# Editing a minibinder against a PAS fold-4 domain-containing protein

The target is a PAS fold-4 domain-containing protein from the Bacteroidota/Chlorobiota group.

Target sequence: MYTSSPLQSLDLDTMMSFVSTVLAEMNLGLLIYHLEDPEDPLSLRLIYANAKASEYTGSDLAPLTGLTIAEAFPPLAATDLPDIYADMARGGHSRNLGTFEYPGDGRIEHSYYAVRAFPMPAHCVGIVFENITLRKQLEALIRKERQPGSS

Starting binder sequence: MSREELGLQMIASILANTIADYKERREENGDDEYDEDIEILEPLLKIVGRALAGEDDAPEEFREILRRYQ

The two are predicted to dock like this:
Amino acid sequence: MYTSSPLQSLDLDTMMSFVSTVLAEMNLGLLIYHLEDPEDPLSLRLIYANAKASEYTGSDLAPLTGLTIAEAFPPLAATDLPDIYADMARGGHSRNLGTFEYPGDGRIEHSYYAVRAFPMPAHCVGIVFENITLRKQLEALIRKERQPGSS
Amino acid sequence: MSREELGLQMIASILANTIADYKERREENGDDEYDEDIEILEPLLKIVGRALAGEDDAPEEFREILRRYQ
């Protein structure tokens, strides 16, 4: 008896790798967290990071999969991002979070990111981001050059 | 829901939100910088949506794309 269905012929790992590569070619970092405990935002566990996310942070993120958000990215534990991400994992709305300043840790340098977060199935949240550190530095320099009254 | 269906829903979420982000940027900036990216992403999202809706040909269409992209 033929038991294959059209969906069962799809290799999920290959599909995910393809989509991840497409985003990377568009210069987009991708992270996915799973909310392990709906009542605890710090139970967000990193389950996926694409190659562009590693490039943008300057750190290989693949070994960090399996860690909680606080273990993987300690400075985030003191921000409102875990609460925001947990809300999305529970079925909230996608949000353009704007510019986020990462103050740095022993792995990732002080940097700035443009961040969008969105709900995903199975209590997951997706994060698409770009590194905008150079742009922020140039903007600050230009503003400083144009400040009136610096006499 | 099946493992494959869940995976397709996750991929649909990624594609839809990226397209929405690019459309927002295009409207804010008044330029066409993101048109090529949207033109790549929208057909992919359509195929994924058709596969989730149970259209028998859609999974094979997606496999063909995967094969070509390599």
């Amino acid at each position: 008896m033929y038991t294959s269905s059209p969906l069962q012929s799809l290799d999920l790992d290959t599909m995910m790798s393809f989509v991840s590569t497409v985003l990377a070619e568009m210069n987009l970092g991708l992270l996915i967290y799973h909310l392990e405990d709906p009542e605890d935002p710090l139970s967000l566990r990193l389950i996926y990071a694409n190659a562009k996310a590693s490039e943008y942070t300057g750190s290989d993120l693949a070994p960090l999969t399996g860690l909680t958000i606080a273990e993987a990215f300690p400075p985030l534990a003191a921000t409102d991002l875990p609460d925001i991400y947990a809300d999305m994992a529970r079925g909230g709305h996608s949000r353009n979070l704007g510019t986020f300043e990462y103050p740095g840790d022993g792995r990732i340098e002080h940097s700035y990111y443009a961040v969008r977060a969105f709900p995903m199935p199975a209590h997951c949240v997706g994060i698409v981001f770009e590194n905008i550190t150079l742009r922020k530095q140039l903007e600050a320099l230009i503003r400083k050059e144009r400040q009136p009254g610096s006499s | 829901m099946s493992r494959e269906e869940l995976g397709l829903q996750m991929i649909a979420s990624i594609l839809a939100n990226t397209i929405a982000d690019y459309k927002e940027r295009r409207e804010e900036n008044g330029d066409d910088e993101y048109d090529e990216d949207i033109e790549i992403l929208e057909p992919l999202l359509k195929i994924v949506g058709r596969a989730l809706a149970g259209e028998d040909d859609a999974p094979e269409e997606f496999r063909e794309i995967l094969r070509r992209y390599q």

All structures and binding outcomes here are computed predictions, not measurements.

## I11Y

Binder I11, in helix 1, packs against target M15 and V19. Changing it to tyrosine greatly reduces predicted binding. The new residue touches target M16 and V19 and hydrogen-bonds to the M16 backbone, but leaves M15. A bulky ring probably fits this hydrophobic surface less well than isoleucine.

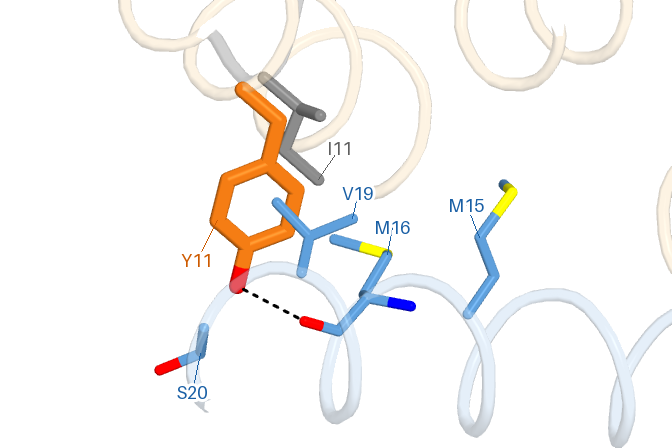
I11Y beside target M15, M16, V19 and S20, with the old side chain gray, the new one orange and target residues blue. In every panel, a dashed line is a polar contact in that particular model; the discussion ignores those that don't recur across predictions.

## R3Q, L41V and Y69N

Binder R3 grazes target L12, L41 in helix 2 rests on target M26, and Y69 in helix 3 covers target F18 and T21. The mutant comes out far behind in the prediction. Q3 has no stable partner, V41 keeps target M26, and N69 retains only target F18. Losing aromatic surface may matter, although no edit is isolated.

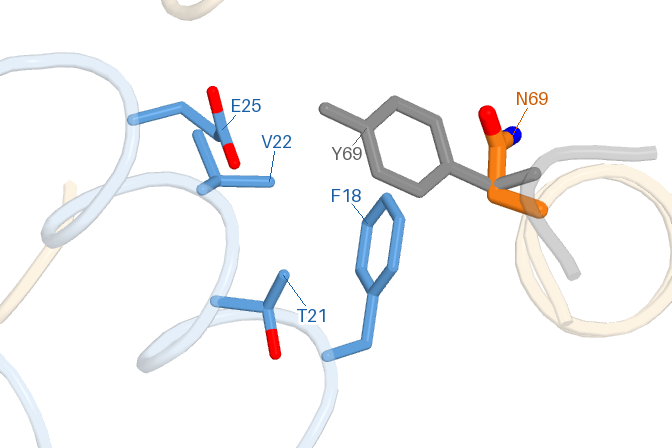
Y69N with target F18, T21, V22 and E25.

## S13D, I40Y and A51K

Binder S13 lies against target F118, I40 meets target M26, and A51 only brushes target L7. By the model, this mutant is much less likely to bind. D13 stays on target F118, Y40 spans target V22 and M26, and K51 reaches target M15. Placing charges beside hydrophobic side chains could outweigh the added packing.

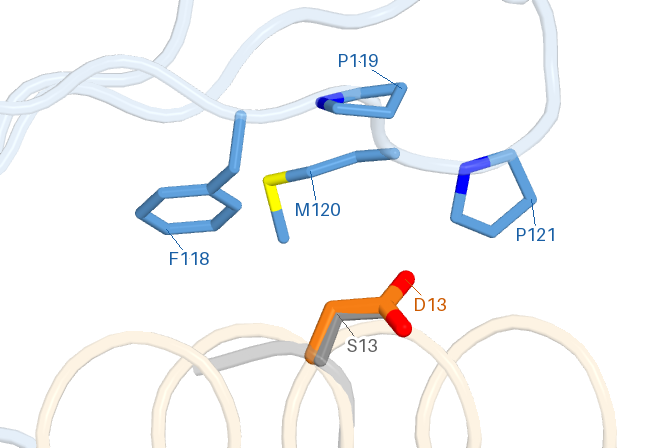
S13D with target F118, P119, M120 and P121.

## I11Y, E24Q and R63L

In the parent, I11 contacts target M15 and V19, E24 forms a salt bridge with target R116, and R63 hydrogen-bonds to target S9. Predicted binding falls sharply. Y11 now touches target M16, V19 and L23, Q24 trades the salt bridge for hydrogen bonds to target N96 and R116, and L63 meets target L7. I11Y is unfavorable alone and may account for the loss.

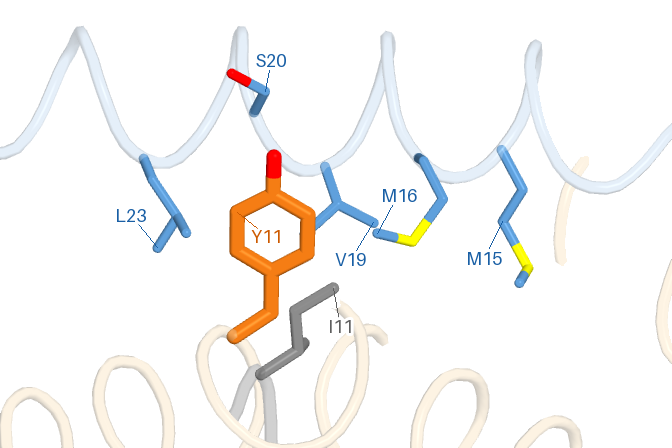
I11Y with target M15, M16, V19, S20 and L23.

## G7F, N17F and L41I

Binder G7 scarcely reaches target L12, N17 hydrogen-bonds to target S94 while touching F118, and L41 contacts target M26. Predicted binding is reduced. F7 adds packing on target L12 and M16, F17 lies across target S94, R116 and F118, and I41 keeps target M26. The rings may not repay the lost hydrogen bond or the packing lost at binder Y22 and I40.

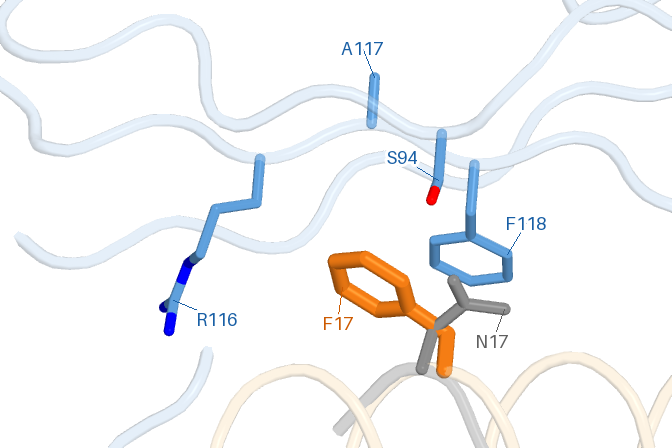
N17F with target S94, R116, A117 and F118.

## R25Y and L41M

Binder R25 pairs with target E130, and L41 sits on target M26. The prediction puts this mutant well behind the parent. M41 preserves its contact, whereas Y25 finds no lasting partner. The missing salt bridge is the likelier cause, since tyrosine cannot complement glutamate's charge.

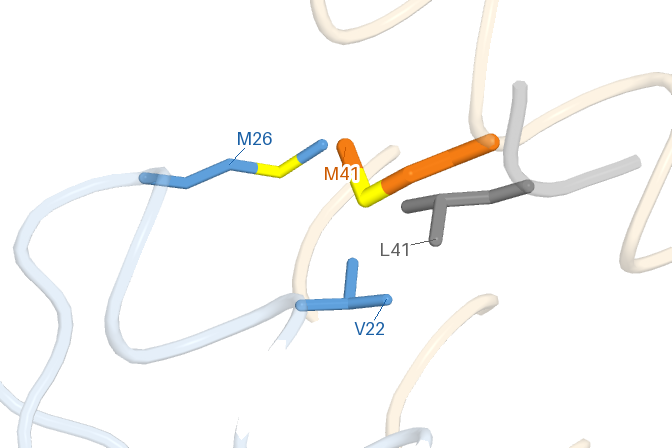
L41M with target V22 and M26.

## L41V and D56L

Binder L41 packs against target M26, while D56, in a loop, skims target P6. Predicted binding is essentially unchanged, and the parent is kept. The shorter V41 hardly reaches target V22 and M26, but L56 settles against target P6. Either both edits matter little or their effects cancel.

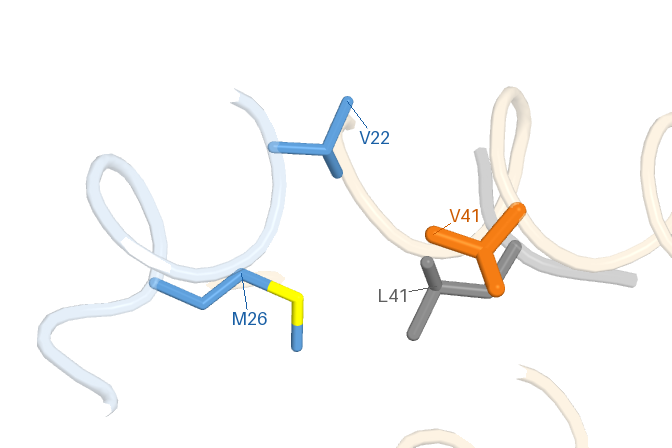
L41V with target V22 and M26.

## R3Q, Q9R and F62H

Binder R3 and Q9 lightly touch target L12 and P121, respectively, while F62 in helix 3 packs against target M15 and F18. The model rates this mutant less likely to bind. Q3 and R9 remain peripheral, and H62 makes no consistent contact. The more polar histidine is probably a poor substitute on this hydrophobic patch.

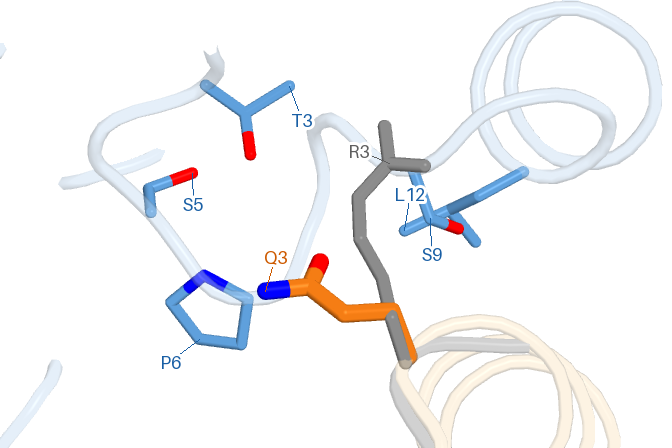
R3Q with target T3, S5, P6, S9 and L12.

## M10Q

Binder M10, in helix 1, lies against target M120 and P121. With glutamine here, predicted binding is improved, and the mutant becomes the parent. Q10 keeps the same partners, while binder L8 gains target L12 and binder L15 gains target V19. The helix may seat slightly differently, but the contacts at position 10 do not explain the gain.

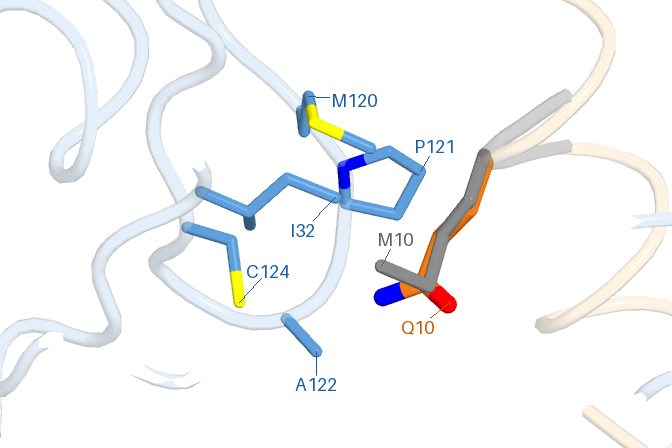
M10Q with target I32, M120, P121, A122 and C124.

## E4L, L15F and L44R

Binder E4 touches target L7 and Q8, L15 meets target V19, and L44 rests on target F18. Predicted binding is greatly reduced. The model cannot place this mutant reliably, so its contacts are unknown. Arginine may bring a charge into the hydrophobic packing around target F18, though the other edits could contribute.

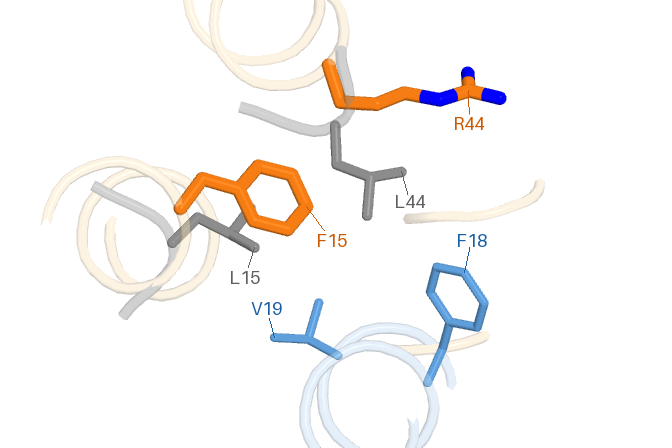
L44R and L15F, overlaid on the parent's pose, with target F18 and V19.

## Y22F and L66M

Binder Y22 contacts target M26 and L28, and L66 in helix 3 contacts target T14, M15 and F18. This mutant comes out ahead in the prediction, and both edits are carried forward. F22 and M66 retain those partners, while target L23 passes from binder I14 to binder T18. Removing a hydroxyl beside nonpolar residues may help, as may methionine's flexibility, but their contributions cannot be separated.

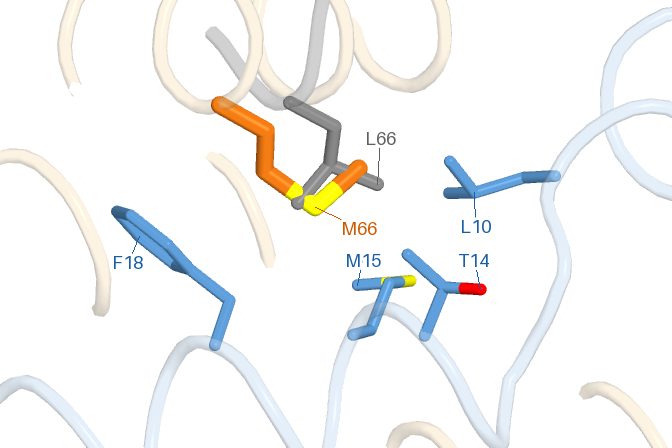
L66M with target L10, T14, M15 and F18.

## T18A, D21E and A51M

Binder T18 touches target L23, D21 forms a salt bridge with target R116, and A51 has no persistent contact. The mutant is more likely to bind, by the model, and becomes the parent. A18 and E21 keep their partners, and M51 reaches target M15 as binder M66 leaves it. Uncharged methionine plausibly suits that spot better than the earlier lysine, and the longer glutamate may reach target R116 more comfortably. No edit can be credited individually.

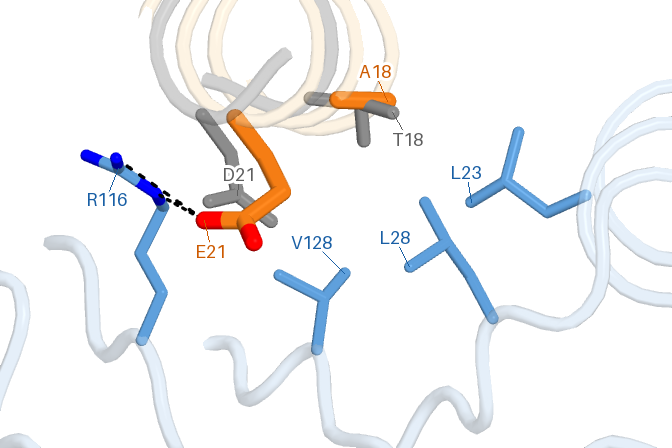
D21E and T18A with target L23, L28, R116 and V128.

## I14R and N17K

Binder I14 nestles among target M16, L30, F118 and M120, and N17 hydrogen-bonds to target S94 beside F118. Predicted binding drops steeply, and no trustworthy arrangement of the complex emerges. R14 would probably bury a charge in a hydrophobic pocket, while K17 might be repelled by target R116.

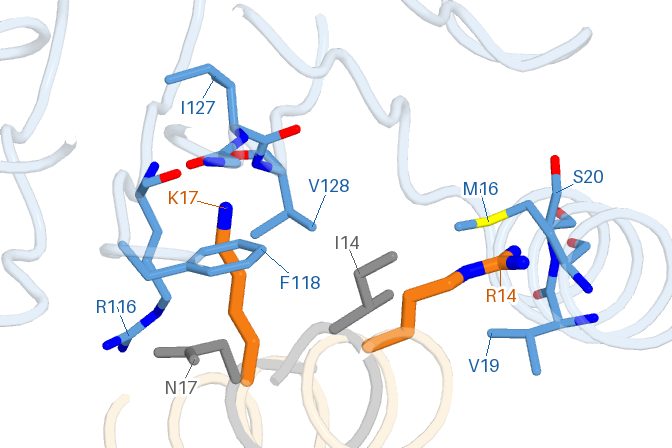
I14R and N17K, overlaid on the parent's pose, with target M16, V19, S20, R116, F118, G126, I127 and V128.

## I14K, I65W and M66I

Binder I14 occupies the same pocket, I65 touches target F18, and M66 touches target T14 and F18. This mutant also falls far behind in the prediction, with its placement uncertain. The result again suggests that position 14 tolerates positive charge poorly, although tryptophan and the branched isoleucine could also crowd target F18.

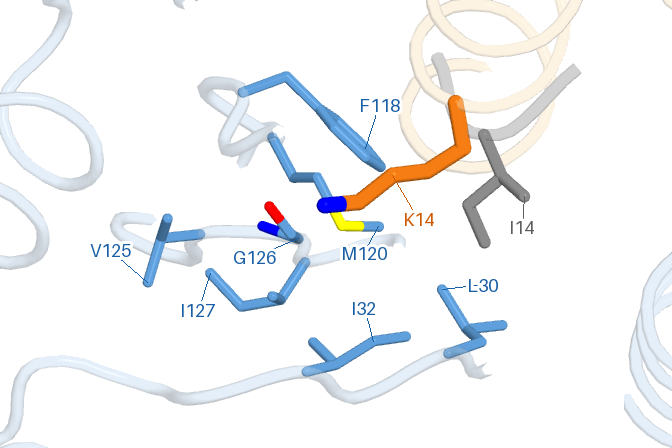
I14K, overlaid on the parent's pose, with target L30, I32, F118, M120, V125, G126 and I127.

## Y69F

In the current parent, Y69 packs against target F18, V22 and E25 and hydrogen-bonds to E25. Removing its hydroxyl leaves predicted binding about the same, so tyrosine stays. F69 contacts only target F18, suggesting that the hydrogen bond contributes little.

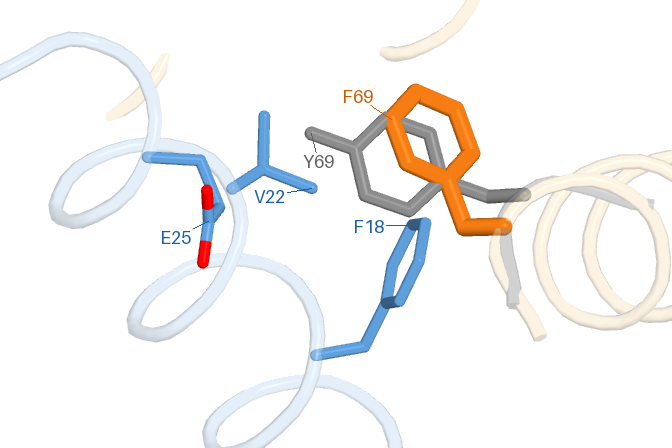
Y69F with target F18, V22 and E25.

## L15F, E24M and Y69L

Binder L15 meets target V19, E24 makes a hydrogen bond to target N96 and a salt bridge to R116, and Y69 covers target F18, V22 and E25. Predicted binding is reduced. F15 keeps target V19, M24 merely packs against target N96, and L69 retains only target F18. The lost polar interactions at position 24 are a plausible cause, but the lost ring at 69 or added bulk at 15 may share responsibility.

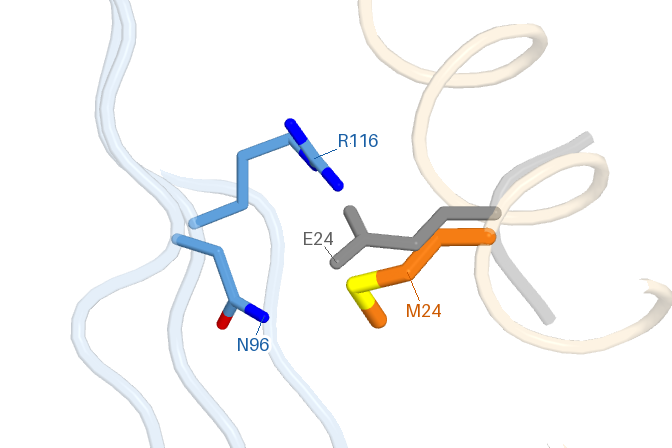
E24M with target N96 and R116.

## D37Y, D57E and R63A

Binder D37 touches target M26, D57 has no regular partner, and R63 lies against target L10. The prediction is roughly level with the parent, which is retained. Y37 keeps target M26, while E57 and A63 make no sustained contact. These positions appear fairly permissive.

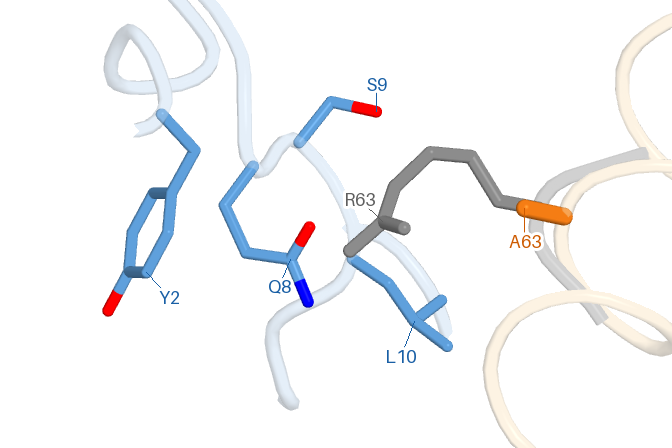
R63A with target Y2, Q8, S9 and L10.

## The resulting design

The best design carries M10Q, T18A, D21E, Y22F, A51M and L66M. Its predicted binding is greatly improved over the start, and its interface is modelled with confidence.

Final binder sequence: MSREELGLQQIASILANAIAEFKERREENGDDEYDEDIEILEPLLKIVGRMLAGEDDAPEEFREIMRRYQ

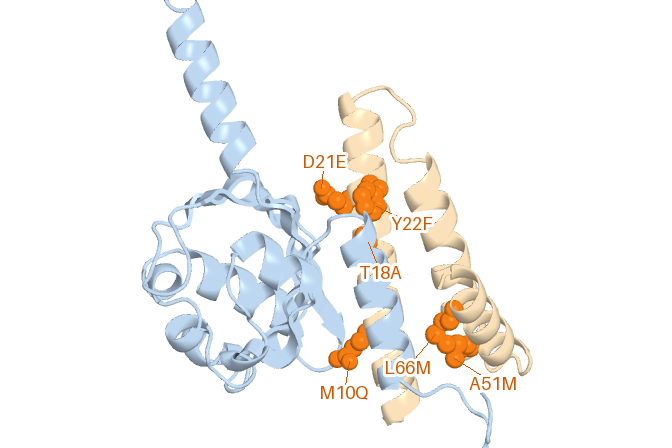
The final complex, with the target pale blue, the binder pale orange and side chains that differ from the start as orange spheres.

## What the predictions favor

Helix 1 of the binder carries much of the interface. The predictions favor aliphatic side chains at binder I11, against target M15 and M16, and at I14, against target M16, L30, F118 and M120. Binder L44, M51, F62, I65, M66 and Y69 extend the hydrophobic surface around target M15 and F18, with either tyrosine or phenylalanine serving at 69. Binder F22, I40 and L41 cover target M26.

Along the polar edge, the favored arrangement has acidic residues at binder 21 and 24 facing target R116, arginine at 25 facing target E130, and asparagine at 17 hydrogen-bonding to target S94. Glutamine is preferred to methionine at binder 10.

The predictions argue against tyrosine at binder 11. Less directly, because these edits come in groups, they discourage positive charge at 14 or 44, aspartate at 13, histidine at 62 and removal of the salt bridges. Overall, they favor modest changes that preserve hydrophobic fit and charge pairing over larger side chains that simply add contacts.